Tuning a minibinder against a VOC family protein

The target is a VOC family protein from Bacillales.

Target sequence: MIKGLYEAHLPVSNIEKSITFYESLELELAFIRDNHAFFWIEKGKSWLGLWEVDQVKHPYHASIRHVAFQIDYKDMKETKTWLKERNIEVVNFFNVAPEDQPVLFNANSYNHAAIYFEDPDGNLLEFICPF

Starting binder sequence: SEEERRRRRLERIIERHIEYFEALKKLAKRNPEMAADLAEVFMEQFEELAKRYENDPELRRLIKSKKRILERALEEIEEILRSQ

This is the structural model for those sequences.
């Protein structure tokens, strides 16, 4: 029945600023409609929707306002530099300081390495390398 | 005390890195190139940790002694890669 995950959504307070931010991550803008902007993650297969609201009111919780982007393991070494070149700081995630990232989570045979950062509205973003 | 907190934080970080290299040794059995590349990332991270404590002789010795565990794991991963 289910074939995959097609879309996720994040609230933003300034759509133009957020479009600039997500374009700086080299994501392709799919379309803009009213107060929504959609970015391809994998073109024709999945996208991220940004929805403009007056205020982003929900406090952070790991289950909300949190999106992970998959990256190639060959890029993991350079990822912190790549973010810094874009004026993006790695953020503390649940007692793991920026200098102690990437962090590896061991879920039996389904491990992954991750680095955490934020968009302009404090939505938690993650580069994840599963292995 | 602050010194005890600092030591416990370091011990948690070291324990995490030991667990990372155990996971990477497992990965090396099916993808040794990926395991070697990721091991380099985490070894560099561990070496930066040693710089943070270079002026604390007791903690520096702890880091150095535990680094040998990681070095043995890395050597095992590289041996698997060479046998490909």
């Amino acid at each position: 029945m289910i074939k995959g995950l097609y879309e996720a959504h994040l609230p933003v307070s300034n759509i133009e600023k957020s479009i600039t931010f997500y374009e700086s991550l080299e994501l392709e803008l799919a379309f803009i409609r009213d107060n929504h902007a959609f970015f391809w993650i994998e073109k024709g297969k999945s996208w991220l929707g940004l929805w403009e609201v007056d205020q982003v009111k929900h406090p952070y919780h790991a289950s909300i306002r949190h999106v992970a982007f998959q990256i190639d393991y060959k890029d993991m070494k350079e990822t912190k530099t790549w973010l810094k070149e874009r004026n993006i700081e790695v953020v503390n995630f649940f007692n793991v300081a920026p200098e102690d990232q990437p962090v590896l989570f061991n879920a039996n045979s389904y491990n992954h390495a991750a680095i955490y950062f934020e968009d302009p509205d404090g939505n938690l973003l993650e580069f994840i390398c599963p292995f | 005390s602050e010194e005890e907190r600092r030591r416990r934080r370091l011990e948690r970080i070291i324990e995490r890195h030991i667990e990372y290299f155990e996971a990477l040794k497992k990965l090396a059995k099916r993808n040794p190139e990926m395991a070697a590349d990721l091991a380099e990332v985490f070894m560099e991270q561990f070496e930066e940790l040693a710089k943070r404590y270079e002026n604390d002789p007791e903690l520096r010795r702890l880091i150095k002694s535990k680094k040998r565990i990681l070095e043995r794991a890395l050597e095992e991963i590289e041996e698997i890669l060479r046998s490909q």

The structures here are computed rather than measured, so read every effect on binding as a prediction.

1. Is the Y20->D variant worth pursuing for binding? No, it is predicted to bind worse. On the binder's first helix, Y20 rests against the target's V103 and L104. Aspartate keeps L104 and hydrogen-bonds to target N106, but gives up V103, while binder F42 and R52 lose their hold on target P102 and the salt bridge to E99, respectively. A small, charged side chain probably covers this hydrophobic patch less well than a ring. The starting design remains the parent, the best design so far, on which each variant is built.

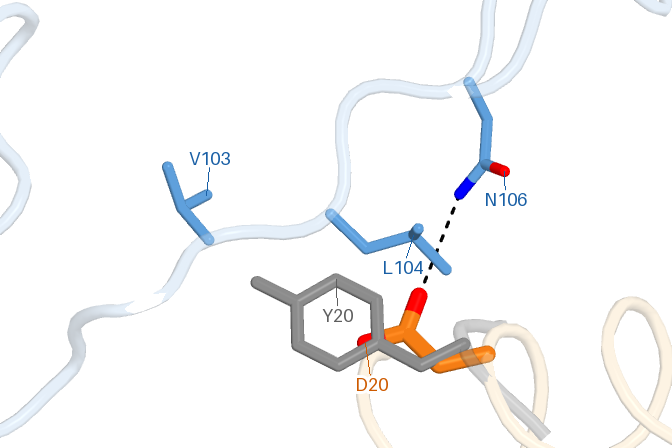
Y20->D, with the old side chain in gray, the new one in orange and target V103, L104 and N106 in blue. Dashes in these pictures mark polar contacts in a single prediction; the text follows the consensus of the predictions, so the two can differ.

2. How would you characterise the impact of Y20->I, M34->L and L38->Y on the bound state? It is predicted to be greatly destabilised. In the parent, Y20 covers target V103 and L104, while M34 and L38, on the second helix, lie against target Y73 and F131. The variant cannot be placed reliably on the target, so its contacts are unknown. Reshaping so much hydrophobic surface may spoil the fit, but no single swap can be blamed.

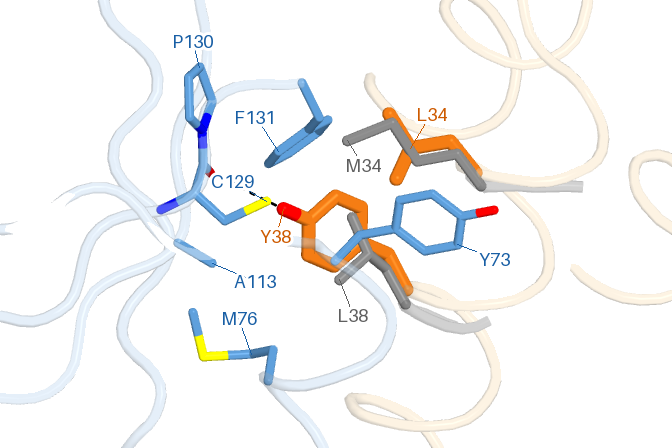
L38->Y and M34->L, with target Y73, M76 and F131.

3. Does F42->W leave the binder's affinity intact? No, predicted affinity actually increases. On the second helix, phenylalanine touches target P102 and L104. Tryptophan keeps L104, reaches target A113 and F131, and hydrogen-bonds to the backbone of P102. Its larger ring and its NH donor, which phenylalanine lacks, appear to outweigh the loss of the salt bridge between binder R52 and target E99. This variant becomes the parent.

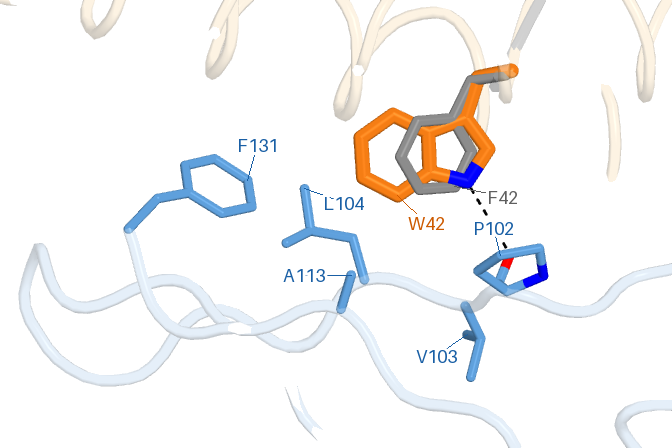
F42->W, with target P102, L104, A113 and F131.

4. How do L38->Y and E40->D alter the interaction with the target? The modelled interaction is sharply diminished. Tyrosine keeps leucine's contacts with target M76 and F131 and adds Y73 and A113, but binder V41 comes away from M76, and binder Y20 loses a hydrogen bond to the backbone of target L104. The shorter acid at position 40 only grazes target K77, where glutamate makes a salt bridge. Crowding, lost reach or both could be responsible, and neither swap is kept.

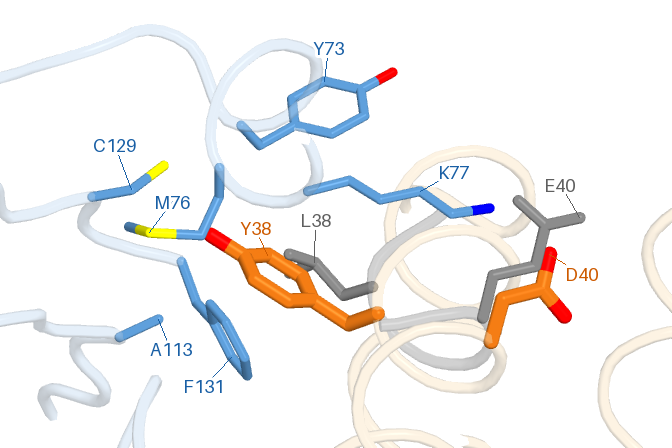
L38->Y and E40->D, with target Y73, M76, K77 and F131.

5. Does the variant with R9->K and Q45->D hold on to the target more tightly? Seemingly not; its predicted grip loosens greatly, and no dependable bound arrangement emerges. R9, on the first helix, has no lasting partner in this parent. Q45, on the second, lies against target D100 and hydrogen-bonds to the backbone of Q101 and P102. Aspartate is shorter, lacks the amide donor and would put a negative charge near D100, which makes it the likelier cause, though it is not tested alone.

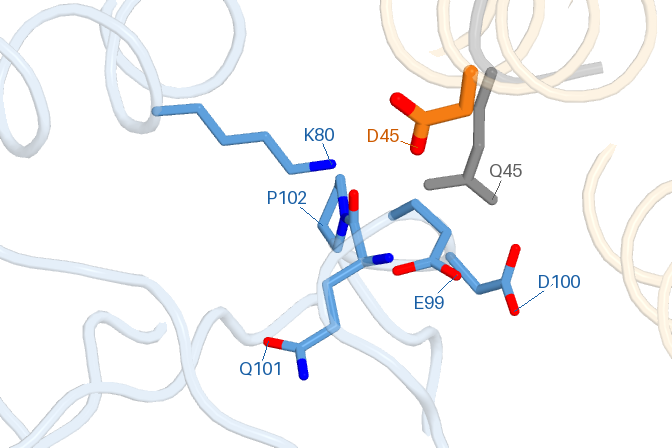
Q45->D, with target E99, D100, Q101 and P102.

6. Which better describes the variant with K25->R, Q45->T and A50->G: a stronger binder than the parent, or a weaker one? A weaker one, by prediction. Binder positions 25 and 50 make no steady contact before or after. Threonine merely brushes target K80, E99, Q101 and P102, without glutamine's backbone hydrogen bonds, and binder Y20 loses target V103 and its hydrogen bond to L104. Threonine may be too short, and glycine may also loosen the second helix. The parent stands.

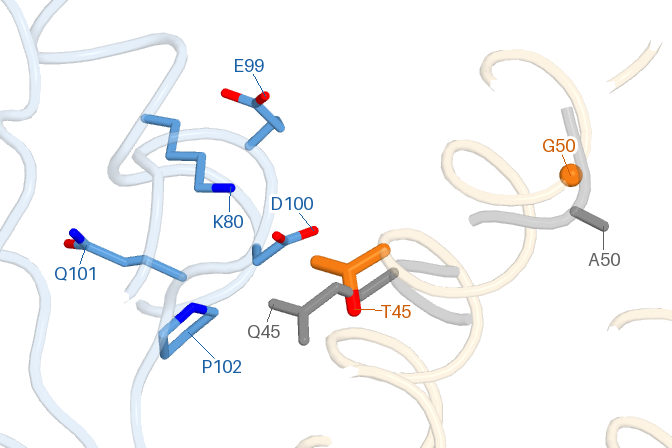
Q45->T and A50->G, with target K80, E99, Q101 and P102.

7. Is the E22->K variant worth pursuing? Not for binding, which is predicted to stay about the same. Neither side chain at this first-helix position engages the target steadily, which is presumably why even a charge reversal matters so little. The parent keeps E22.

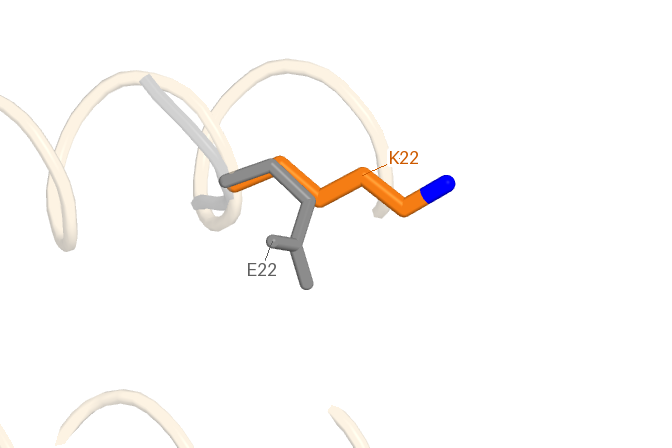
E22->K, with no target residue near enough to draw.

8. How would you characterise the impact of D37->A and E44->D on the bound state? The computed bound state is stabilised. Both swaps lie on the second helix. Alanine touches target Y73 just as aspartate does, perhaps more comfortably because it holds no charge against the ring. Binder D44 forms a salt bridge with target K77, which E44 only skims, and binder R52 pairs with target E99 again. Either swap could supply the gain, and both pass into the new parent.

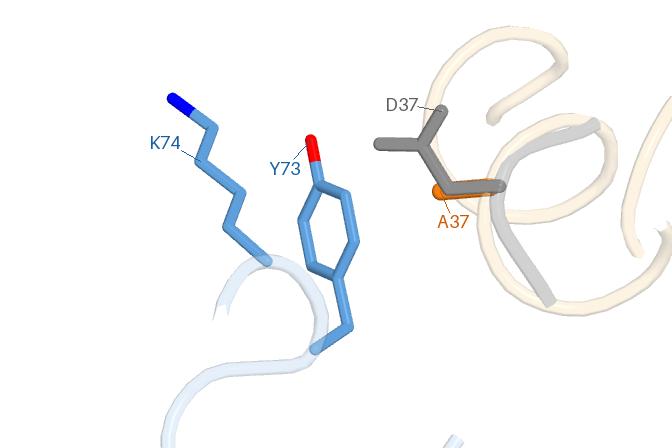
D37->A, with target Y73 and K74.

9. Do Y20->F and M34->R leave the binder's affinity intact? No, predicted affinity drops steeply, and the variant has no trustworthy placement. Phenylalanine keeps the ring that covers target V103 and L104, but lacks the hydroxyl that can bond to the backbone there. Arginine puts a charge where methionine nestles against target Y73 and F131. Either change could be costly, and both are dropped.

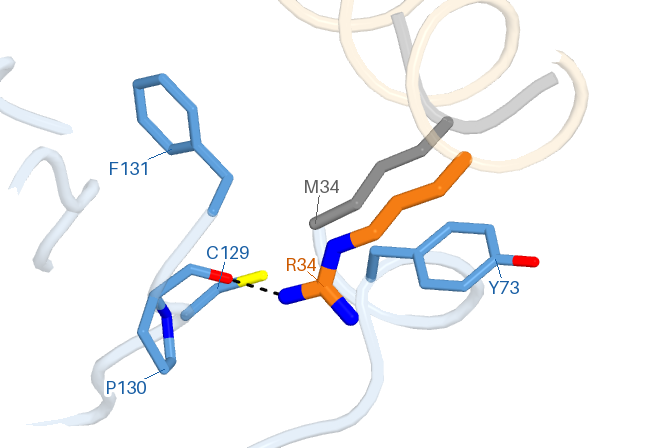
M34->R, with target Y73, P130 and F131.

10. How do K26->R, Q45->T and L49->S alter the interaction with the target? It is predicted to be diminished. Binder position 26 has no steady partner either way. Serine at 49, unlike leucine, hydrogen-bonds to target D100 and the backbone of E99. Threonine at 45 sits against target D100, Q101 and P102, but again lacks glutamine's backbone hydrogen bonds, and binder R9 loses a salt bridge to D100. The new polar contacts apparently do not repay these losses, so the parent is unchanged.

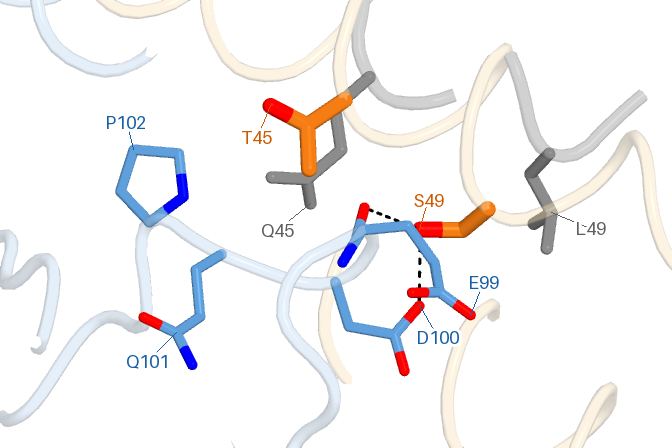
Q45->T and L49->S, with target E99, D100, Q101 and P102.

11. Does the variant with I13->E and V41->Y hold on to the target more tightly? Seemingly not; its modelled grip is far looser, and its position on the target is uncertain. I13, on the first helix, lightly touches target D100, so glutamate there could be repelled. V41, on the second, fits against target M76, K77 and P102, where tyrosine may be too bulky. These explanations are inferred from the parent, which stays in place.

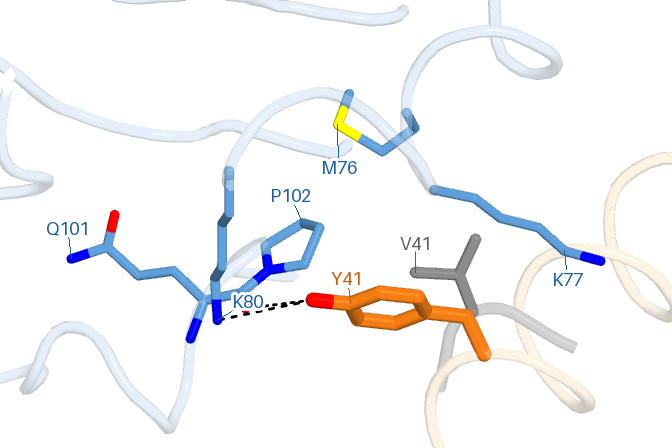
V41->Y, with target M76, K77 and P102.

12. Which better describes the variant with A23->H and M34->L: a stronger binder than the parent, or a weaker one? A far weaker one is predicted, with no reliable complex to inspect. A23, on the first helix, is just within reach of target L104, N111 and F131, and histidine may overfill that gap. Branched leucine may also follow target Y73 and F131 less well than flexible methionine. Neither swap goes forward.

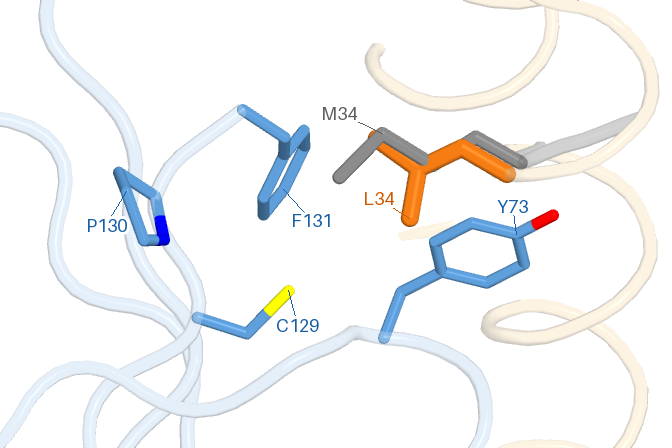
M34->L, with target Y73, P130 and F131.

13. Is the variant with E22->K, A23->V and L49->S worth pursuing for binding? Yes, it is expected to bind better. Valine settles against target L104, which alanine hardly reaches. Binder K22 still has no steady partner, and S49 only grazes target E99 and D100. Elsewhere, binder R16 and W42 gain packing against target D100 and P102, while binder R9 and R52 lose their salt bridges and L24 leaves target F131. Modest extra hydrophobic bulk at 23 is a plausible cause, since E22->K alone changes little, but valine is never tested by itself. All three swaps enter the new parent.

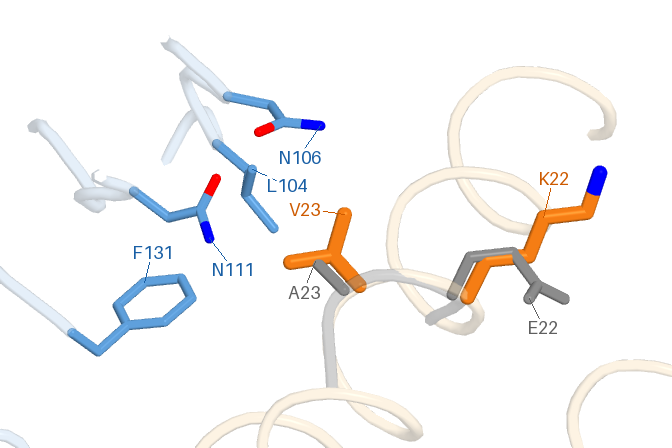
A23->V and E22->K, with target L104, N106, N111 and F131.

14. How would you characterise the impact of M34->L, W42->Y and Q45->W on the bound state? It is severely destabilised in the prediction, and the variant's contacts cannot be assigned. The swaps disturb the second helix wherever they fall: M34 against target Y73 and F131, W42 against target P102, L104, A113 and F131, and Q45 along the backbone of target Q101 and P102. The new rings probably cannot reproduce the old hydrogen-bond geometry, though each swap's share is unknown. The parent is retained.

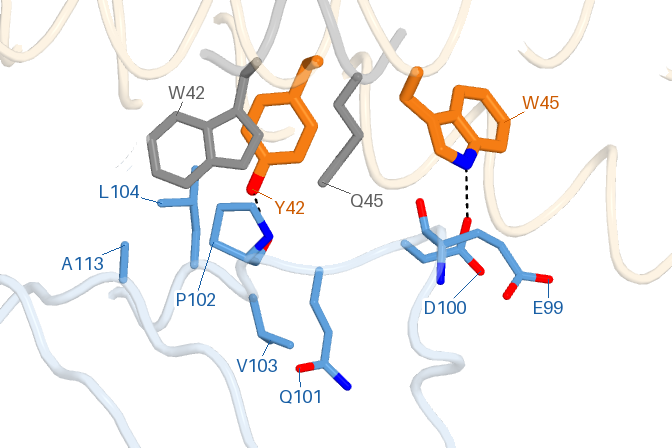
W42->Y and Q45->W, with target D100, Q101, P102, L104 and A113.

15. Does W42->F leave the binder's affinity intact? No, computed affinity drops. Phenylalanine still touches target P102 and L104, but loses A113, F131 and the hydrogen bond to the P102 backbone. Binder L24 picks up target L104 and F131, and binder S49 bonds to target D100, apparently without making up the difference. This reversal supports tryptophan's value in a second setting, and W42 stays.

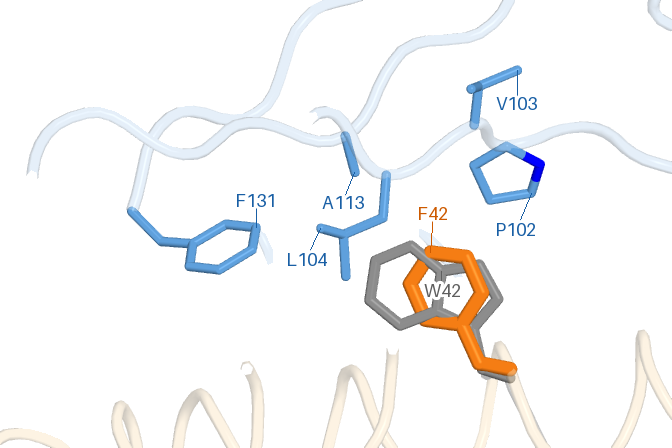
W42->F, with target P102, L104, A113 and F131.

16. How do Y20->M, M34->Y and Q45->K alter the interaction with the target? The predicted interaction is greatly diminished, leaving no credible binding geometry. Methionine cannot repeat tyrosine's hydrogen bond to the backbone of target L104, a ring at 34 may crowd target Y73 and F131, and lysine lacks the amide that binds the backbone of target Q101 and P102. Any attraction between lysine and the target's nearby acids seems insufficient. All three swaps are discarded.

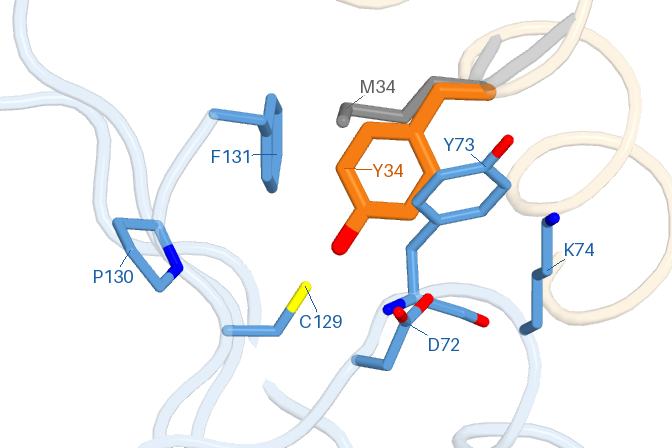
M34->Y, with the variant laid onto the parent's pose beside target Y73, P130 and F131.

17. Does the S65->E variant hold on to the target more tightly? Seemingly not; its predicted grip stays similar. Position 65 is on the binder's third helix, where neither serine nor glutamate has a steady target partner. The added charge is probably too remote to matter, and the parent keeps serine.

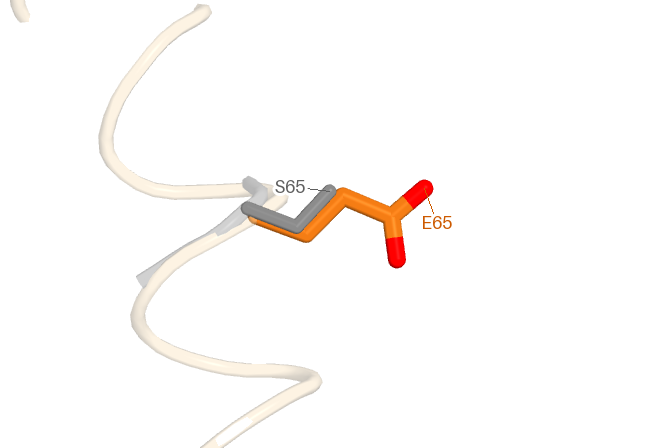
S65->E, with no target residue near enough to draw.

18. Which better describes the variant with E15->R and F46->H: a stronger binder than the parent, or a weaker one? A weaker one, as modelled. Neither position, on the first and second helices respectively, steadily touches the target before or after, so direct contacts do not explain it. Binder R9 gains salt bridges to target E99 and D100, and binder Y20 regains target V103, but binder E40 and W42 lose packing against target K77 and F131. Replacing F46 may shift how the binder's helices sit. The parent stands.

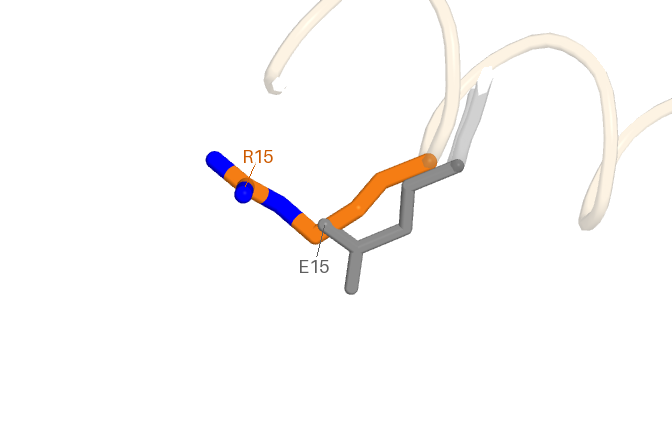
E15->R, with no target residue near enough to draw.

The best design overall is variant 13, which carries E22->K, A23->V, D37->A, F42->W, E44->D and L49->S. It is predicted to bind far better than the starting design, and its interface is modelled with confidence.

Final binder sequence: SEEERRRRRLERIIERHIEYFKVLKKLAKRNPEMAAALAEVWMDQFEESAKRYENDPELRRLIKSKKRILERALEEIEEILRSQ

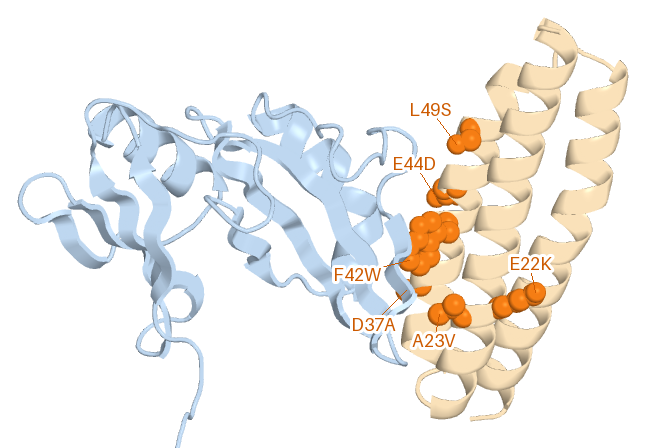
The whole final complex, with the target in pale blue, the binder in pale orange and side chains that differ from the start as orange spheres.

For this target, the predictions favor a binder whose first two helices cover a hydrophobic surface and hydrogen-bond to the backbone within it. The clearest preference is for tryptophan at binder position 42, which spans target P102, L104, A113 and F131 and bonds to the P102 backbone. Tyrosine at 20 likewise combines packing with a backbone bond at target L104. Glutamine at 45 reaches the backbone of target Q101 and P102, and every variant replacing it fares worse, though always alongside other swaps.

Around these, the predictions favor keeping binder L27, M34, L38 and V41 as medium-sized hydrophobic side chains against target Y73, M76 and F131. Small nonpolar residues at 23 and 37 belong to improved combinations, and binder R16 and E40 supply salt bridges to target D100 and K77. The changes to avoid are aspartate at 20, phenylalanine in place of W42 and, on the evidence of combined swaps only, replacing M34 or Q45 or putting bulky rings at 23, 38 or 41. Changing the charge at 22 or 65 makes little predicted difference.